# Designing a nanobody against an archaeal cupin domain-containing protein

Target, a cupin domain-containing protein from Archaea (possibly a single domain): MKIINMRDLKEVSSSGERGQVIIIDCINEKDIVLGVREIGPNSMAPKRPHHHPLRQAMFVIEGTGFVTNGIERYRFKPGDFIVIDTNEEHYFESEGERVKMIEVRFP

Starting nanobody, numbered sequentially and serving as the first template: QVQLQESGGGSVQAGGSLTLSCAASGYTFSDYYMGWFRQAPGKENEGVAAINPDGIGTTYADSVKGRFTISRDNAKDTVYLRMNSLKPEDTAIYYCASVKDFPRVREDWEYWGQGTQVTVSS

Computed backbone of the complex, before any changes:
């Protein structure tokens, strides 16, 4: 058992279409990812829409914005779970506030 | 000039299957997102399915998940919608659409076909 504070983890900056995303992974393995994602205000990420062969869920800690799969667009707020199917294209936009989310990818 | 032409529509009994095709021309098909939309009488146009340029990234409306499959053949410049377990509520005009960059809203879809009628009877 170990306890790790996210401040002790490595921050990686990844470019969005507009703005940047801060990536902080606690676990990043072949079949499991657990981390924090921070999107600045008025931002759009990732740089290009993407998909994963793993199942994915997000939990919104802070901020509001939109998520789209290319045919539908949903508003999200703190406390929302965003469940993304295997290989579902997705794209995030933030509004006037920073967005912070937990990301989990799993089989 | 970009052209999208749907085919494969028709009438079928509930529980039946149809496959729609959309032939594209006038651009580099493999660079484009492809999608299927539908409009039922008295209802708004809605997204059904979409597929990214590489053919792996796919999206489905919840109402069609598990029943419909989108696919593409970049060698033939064609996108398909295989529709299984059809229901009367699937009755609509089905439209093929295309866009170069990932669409955030329906209005981002650039090119549209003429539509093909699908009718599912009880």
């Amino acid at each position: 058992m170990k306890i790790i504070n996210m401040r002790d983890l490595k921050e990686v900056s990844s470019s969005g279409e507009r703005g940047q995303v801060i990536i902080i992974d606690c676990i990043n393995e072949k079949d499991i990812v657990l981390g924090v994602r921070e999107i600045g205000p008025n931002s759009m990420a990732p740089k290009r829409p993407h998909h994963h062969p793993l199942r994915q869920a997000m939990f919104v800690i802070e901020g509001t914005g939109f998520v789209t799969n290319g045919i539908e667009r949903y508003r999200f707020k703190p406390g929302d779970f965003i469940v993304i199917d295997t290989n579902e294209e997705h794209y995030f936009e933030s509004e006037g506030e920073r967005v912070k989310m937990i990301e989990v990818r799993f089989p | 000039q970009v052209q999208l032409q749907e085919s494969g529509g028709g009438s079928v009994q509930a529980g039946g299957s149809l496959t729609l095709s959309c032939a594209a021309s006038g651009y580099t098909f493999s660079d484009y997102y492809m999608g299927w939309f539908r409009q039922a009488p008295g209802k708004e146009n809605e997204g059904v399915a979409a597929i990214n340029p590489d053919g792996i990234g796919t999206t489905y409306a919840d109402s069609v998940k598990g029943r419909f499959t989108i696919s593409r053949d970049n060698a033939k410049d064609t996108v398909y919608l295989r529709m299984n377990s059809l229901k009367p509520e699937d009755t609509a005009i089905y439209y093929c659409a295309s866009v170069k960059d990932f669409p955030r809203v329906r209005e981002d879809w650039e090119y549209w076909g003429q539509g093909t009628q699908v009718t599912v009877s009880s």

All structures and outcomes here are computed predictions, not experimental measurements.

## Variant 1

Binder Tyr33 (CDR1) grazes target Pro49 and Glu89, while Pro103 (CDR3) rests on target Gly70. Does Tyr33→Ser + Pro103→Ile increase predicted binding, decrease it or leave it unchanged?

It decreases sharply, and the template stays. No reliable pose emerges. Proline restricts the backbone, so its loss may loosen CDR3, although Ser33 could also be responsible.

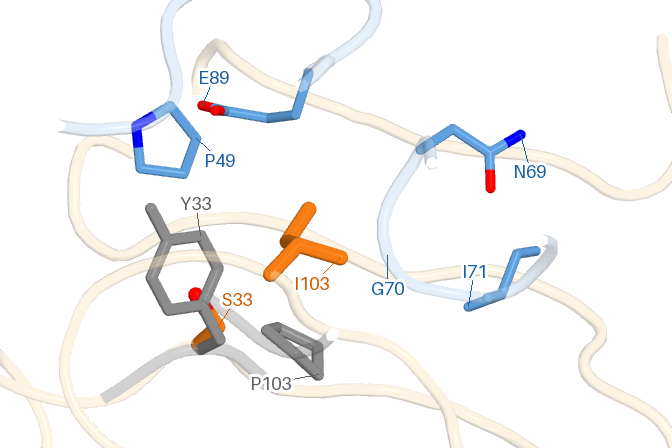
Pro103→Ile and Tyr33→Ser are laid onto the template's pose near target Pro49, Gly70 and Glu89, with old side chains gray, new ones orange and target residues blue. Throughout, dashed lines are the polar contacts of just the one model drawn; only those that persist from model to model count as bonds in the text.

## Variant 2

In CDR2, Asn52 hydrogen-bonds to target His51 and Glu89, and Gly57 skims those residues and target Asn87. In CDR3, Arg104 lies against target Met44 and Tyr91. Asn52→Ser + Gly57→Lys + Arg104→Trp: keep or toss?

Toss; predicted binding is far worse. The complex cannot be modelled with confidence. Lysine may crowd the space around position 57, or tryptophan may fit poorly where flexible arginine lay.

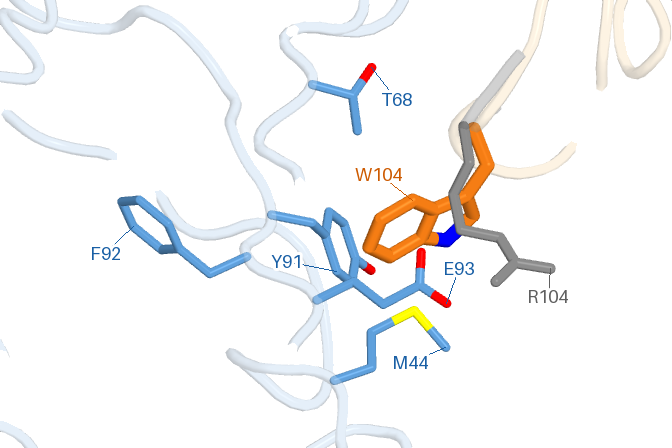
Arg104→Trp is shown with target Met44, Thr68, Tyr91 and Glu93.

## Variant 3

Binder Phe102 (CDR3) spreads across target Pro49, Thr68, Asn69, Gly70, Glu89 and Tyr91, and Asn52 bonds to target His51 and Glu89. What would you expect from Asn52→Ser + Phe102→Thr?

Expect roughly unchanged binding, so the template stands. Ser52 hardly reaches target Glu89. Thr102 sits against target Arg48, Pro49 and Tyr91, and its backbone hydrogen-bonds to Arg48. That bond may offset the lost contacts, suggesting that the aromatic ring is dispensable.

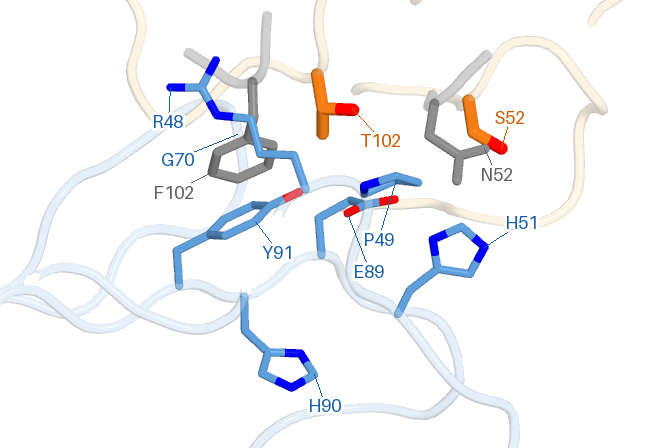
Phe102→Thr and Asn52→Ser appear with target Arg48, Pro49, His51, Glu89 and Tyr91.

## Variant 4

Binder Phe102 covers the target patch between Pro49 and Tyr91, while Val105 (CDR3) only brushes target Arg73. Classify the predicted effect of Phe102→Lys + Val105→Gly on binding.

Decreased, and both mutations are dropped. With no dependable pose, the cause is uncertain. Lysine brings positive charge near target Arg48, and glycine may make the loop too flexible.

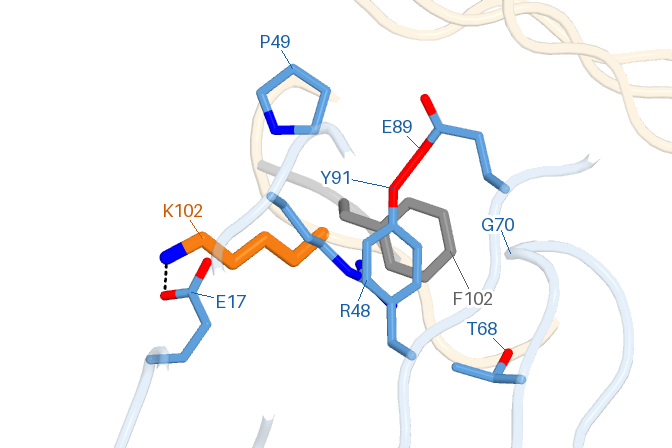
Phe102→Lys is drawn with target Arg48, Pro49, Glu89 and Tyr91.

## Variant 5

Binder Tyr33 lightly touches target Pro49 and Glu89, and Asn52 bonds to target His51 and Glu89. Is Tyr33→Trp + Asn52→Ser one to keep or toss?

Either; predicted binding is about the same, and the template is retained. Trp33 leans on target Glu89, while Ser52 gives up the hydrogen bonds. The larger ring may compensate, or those bonds may contribute little.

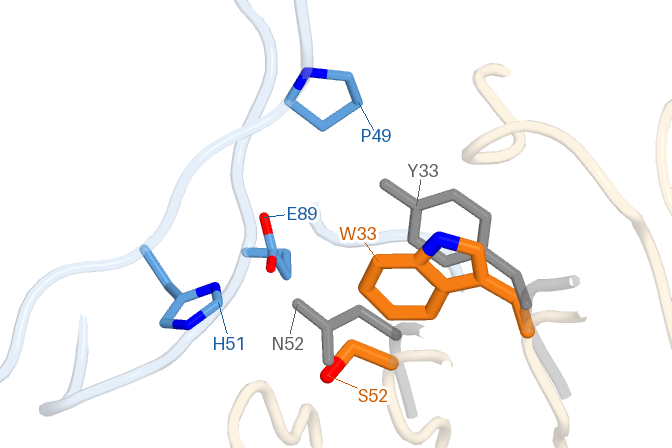
Asn52→Ser and Tyr33→Trp are shown beside target Pro49, His51 and Glu89.

## Variant 6

Binder Phe102 and Arg104 both contact target Tyr91, with Arg104 also reaching target Met44. What should happen with Phe102→Met + Arg104→His?

Expect weaker binding; the template holds. Met102 keeps only target Glu89 and Tyr91. His104 retains Met44 and Tyr91 on the target and adds packing and a backbone hydrogen bond with Thr68. Methionine may lose the ring's coverage without gaining the bond to target Arg48 that threonine allows, though histidine may share the blame.

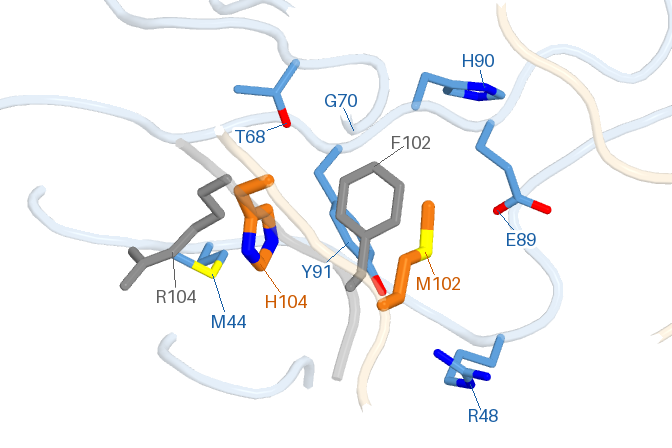
Phe102→Met and Arg104→His appear with target Met44, Thr68, Glu89 and Tyr91.

## Variant 7

Binder Tyr33 grazes target Pro49 and Glu89, and Val105 grazes target Arg73. Does Tyr33→Phe + Val105→Tyr raise, lower or preserve predicted binding?

It stays essentially unchanged, and neither mutation is adopted. Phe33 makes no lasting contact, while Tyr105 lies against target Arg73 and hydrogen-bonds to it. Tyrosine suits an arginine partner, but the added contact brings no net benefit here.

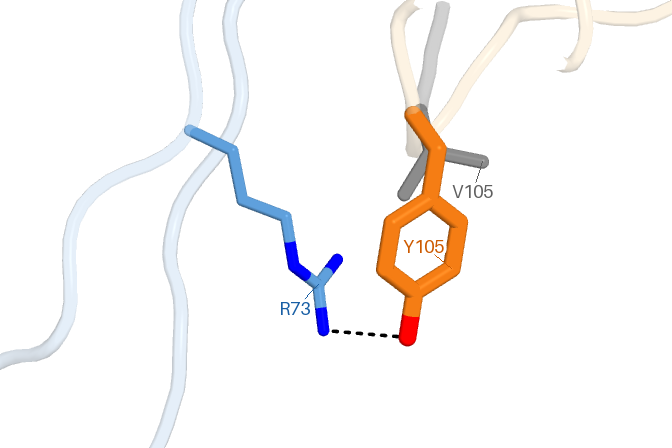
Val105→Tyr is shown with target Arg73.

## Variant 8

Binder Ile56 (CDR2) nestles against target His51 and Asn87. In CDR3, Pro103 rests on target Gly70, whose backbone hydrogen-bonds to binder Trp109. Ile56→Asn + Pro103→Tyr + Trp109→Gln: keep or toss?

Toss; modelled binding worsens greatly, and no trustworthy pose remains. Each mutation replaces a largely nonpolar contact residue, so none can be singled out, though losing Pro103 again accompanies a steep drop.

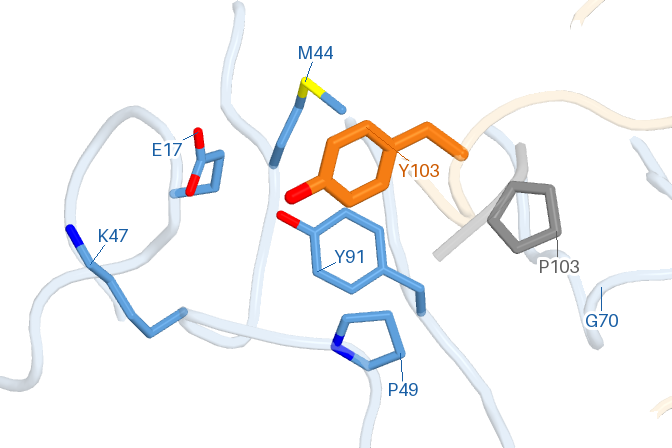
Pro103→Tyr is drawn with target Met44, Pro49, Gly70 and Tyr91.

## Variant 9

Binder Thr58 (CDR2) pairs backbone to backbone with target Asn87, and Phe102 covers the patch between target Pro49 and Tyr91. What would you expect from Thr58→Leu + Phe102→Ala?

Expect much stronger binding; this becomes the template. Leu58 preserves the backbone bond. Ala102 fits against target Arg48 and Pro49, and its backbone hydrogen-bonds to Arg48. Binder Arg104 also meets target Arg48 despite their like charges, and framework Phe37 reaches target Ile71, while binder Asn52 lets go of target Glu89.

A small residue at 102 plausibly lets the loop settle closer. Threonine makes the same bond in variant 3 without a net gain, however, so leucine may matter too.

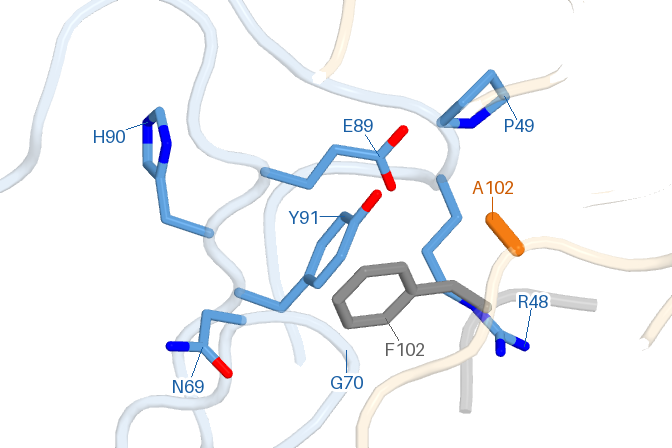
Phe102→Ala appears with target Arg48, Pro49, Glu89 and Tyr91.

## Variant 10

In the new template, binder Asp101 (CDR3) has no stable target contact, and Val105 sits against target Thr68 and Arg73. Classify the predicted effect of Asp101→Asn + Val105→Ile on binding.

Greatly decreased, so the template stays. Asn101 makes no stable contact either, and Ile105 keeps only target Arg73. Binder Asn52 regains its bond to target Glu89, but Ala102 and Arg104 lose their bond and packing, respectively, with target Arg48. CDR3 seems to shift out of register.

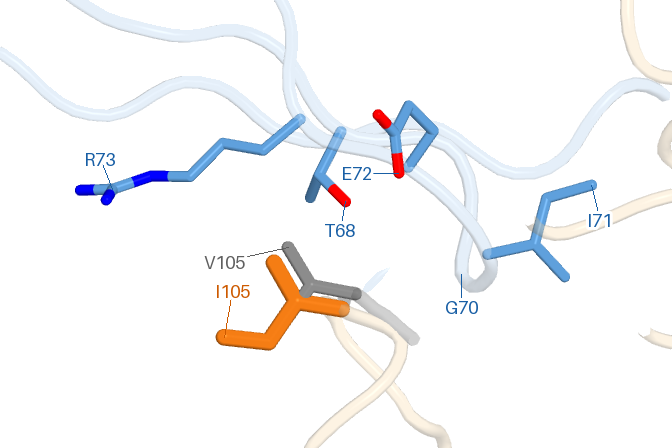
Val105→Ile is shown with target Thr68, Ile71 and Arg73.

## Variant 11

Binder Tyr33 now touches and hydrogen-bonds to target Glu89, Asp101 has no steady partner, and Val105 contacts target Thr68 and Arg73. Keep or toss Tyr33→Phe + Asp101→Asn + Val105→Ile?

Keep; predicted binding improves, making this the template. Phe33 merely brushes target Pro49, Asn101 stays free, and Ile105 holds both Thr68 and Arg73 on the target. Binder Asn52 bonds to and packs against target Glu89, and Asp54 (CDR2) bonds to target His51.

Only Tyr33→Phe separates this from variant 10, so it accounts for the turnaround. Removing the hydroxyl may release target Glu89 and let both loops seat together. Context seems to matter, since variant 7 carries Phe33 without a gain.

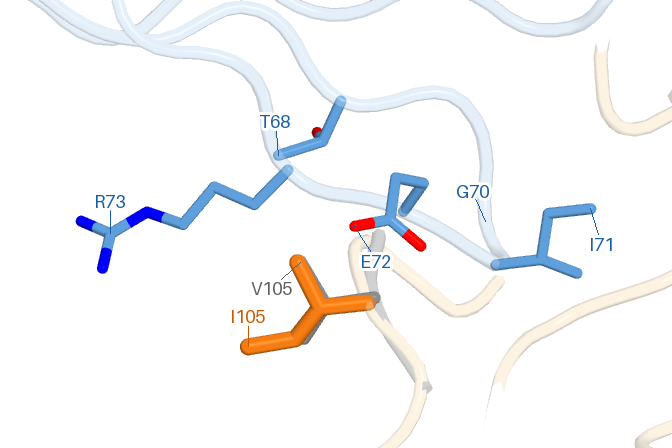
Val105→Ile is drawn with target Thr68, Glu72 and Arg73.

## Variant 12

Binder Ala102 lies against target Arg48 and Pro49, with a backbone bond to Arg48, and Pro103 rests on target Gly70. What would you expect from Ala102→Leu + Pro103→Glu?

Expect far weaker binding; the template remains. Leu102 only skims target Arg48, and Glu103 makes glancing contact with target Arg18, Met44 and Arg48. Binder Arg104 loses its packing on target Arg48 and its backbone bond to Gly70. Extra bulk and the missing proline probably displace the loop.

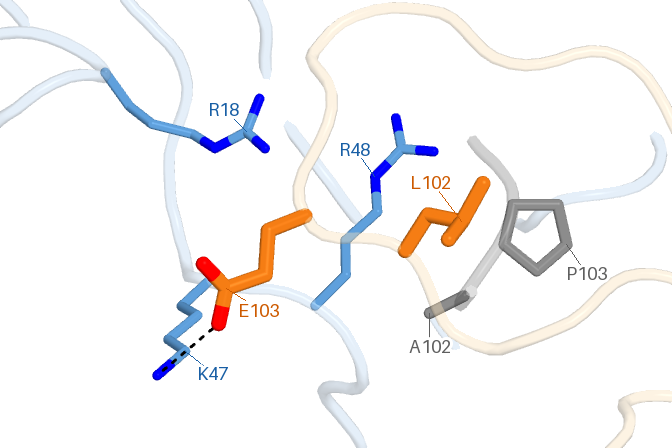
Pro103→Glu and Ala102→Leu appear with target Arg18, Lys47 and Arg48, the old binder laid onto the new pose.

## Variant 13

Binder Leu58 shares a backbone bond with target Asn87. Arg104 contacts target Met44 and Arg48, makes backbone bonds to Thr68 and Gly70, and forms a salt bridge with Glu93. Does Leu58→Thr + Arg104→Tyr increase predicted binding, decrease it or leave it unchanged?

It decreases steeply, and both mutations are discarded. Thr58 keeps the backbone bond. Tyr104 touches target Met44, Thr68, Arg73, Tyr91 and Glu93, but a neutral hydrogen bond replaces the salt bridge and the Gly70 bond disappears. Broad aromatic contact seems a poor substitute, although losing Leu58 may also hurt.

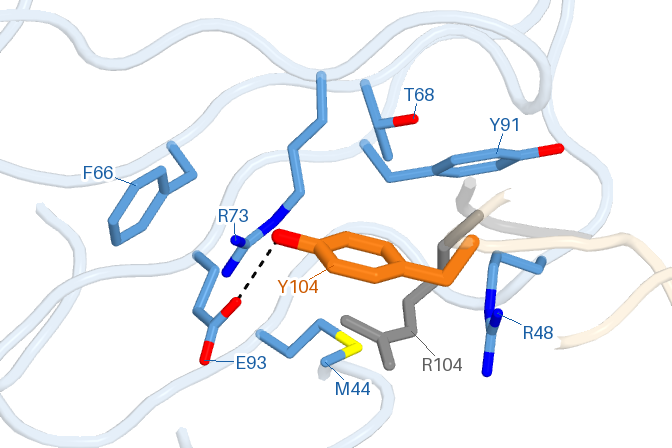
Arg104→Tyr is shown with target Met44, Thr68, Arg73, Tyr91 and Glu93.

## Variant 14

Binder Ile56 lies against target His51 and Asn87, and Ala102 against target Arg48 and Pro49. Ile56→Tyr + Ala102→Lys: keep or toss?

Toss; predicted binding is much worse, with no credible pose. As in variant 4, lysine may be too long and too positive beside target Arg48. Tyrosine could also crowd CDR2.

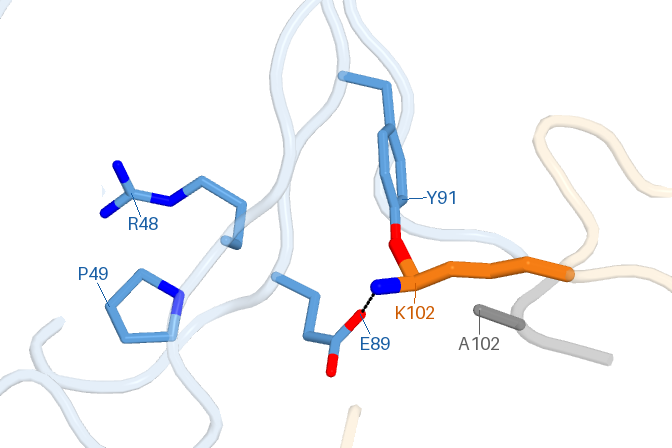
Ala102→Lys appears with target Arg48, Pro49, Glu89 and Tyr91.

## Variant 15

Binder Ala50 (CDR2) just reaches target Ile71, Ala102 meets target Arg48 and Pro49, and Pro103 covers target Gly70. What should follow from Ala50→Phe + Ala102→Trp + Pro103→Trp?

Expect far weaker binding, leaving the template in place. The model finds no convincing arrangement. Large rings replacing compact residues probably hold the surfaces apart.

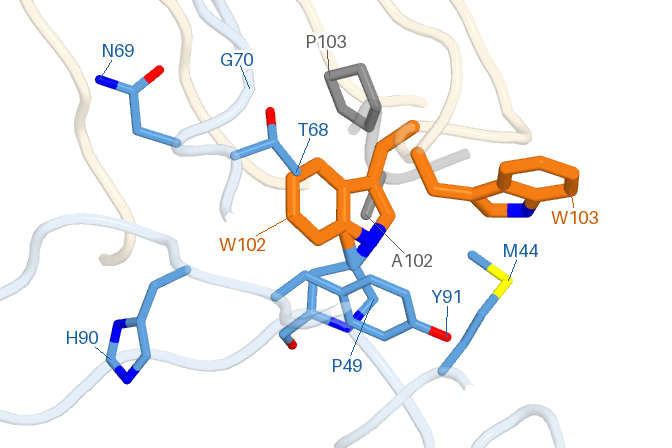
Ala102→Trp and Pro103→Trp are drawn with target Pro49, Thr68, Gly70 and Tyr91.

## Variant 16

In CDR2, Asn52 hydrogen-bonds to target Glu89, Asp54 to target His51, and Leu58 to the backbone of target Asn87. Classify the predicted effect of Asn52→Arg + Asp54→Glu + Leu58→Phe on binding.

Greatly decreased, so the template is kept. Arg52 forms a salt bridge with target Glu89, but Glu54 has no steady partner and Phe58 loses the backbone bond. Binder Ala102 also loses its bond to target Arg48. The larger side chains likely push the binder out of position, outweighing the new charge pairing.

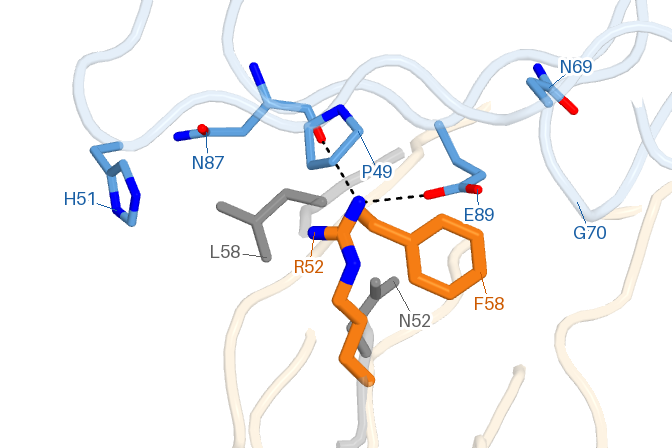
Asn52→Arg and Leu58→Phe are shown with target His51, Asn87 and Glu89.

## What this target wants

Variant 11 is best overall, carrying Tyr33→Phe + Thr58→Leu + Asp101→Asn + Phe102→Ala + Val105→Ile. Its interface is modelled confidently, and its predicted binding is far better than the starting design's.

Its sequence: QVQLQESGGGSVQAGGSLTLSCAASGYTFSDYFMGWFRQAPGKENEGVAAINPDGIGLTYADSVKGRFTISRDNAKDTVYLRMNSLKPEDTAIYYCASVKNAPRIREDWEYWGQGTQVTVSS

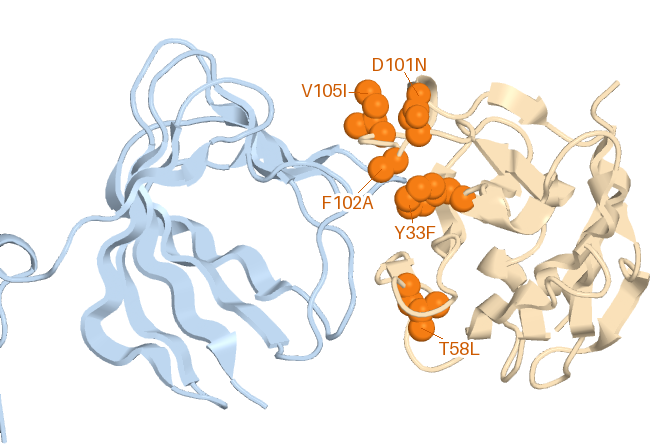
The final complex shows the target in pale blue and the binder in pale orange, with side chains that differ from the start as orange spheres.

In CDR3, the predictions favor a small residue at 102 whose backbone reaches target Arg48, proline at 103 over target Gly70, and arginine at 104 to pair with target Glu93. Ile105 covers target Thr68 and Arg73, and Trp109 bonds to the target's Gly70 backbone. The Asn101 and Ile105 pair is favored with Phe33, but not with Tyr33.

In CDR2, they favor short polar side chains at 52 and 54, facing target Glu89 and His51, and aliphatic ones at 56 and 58, beside target Asn87. Binder Thr59 bonds to the backbone of target Asn69, while framework Phe37 and Lys65 meet target Ile71 and Asp85, respectively.

The predictions disfavor replacing Pro103 or Arg104, putting long or bulky residues in place of Ala102, and enlarging CDR2 side chains, although these changes are only tested in combinations. Close backbone fit appears to count for more than added side-chain contact.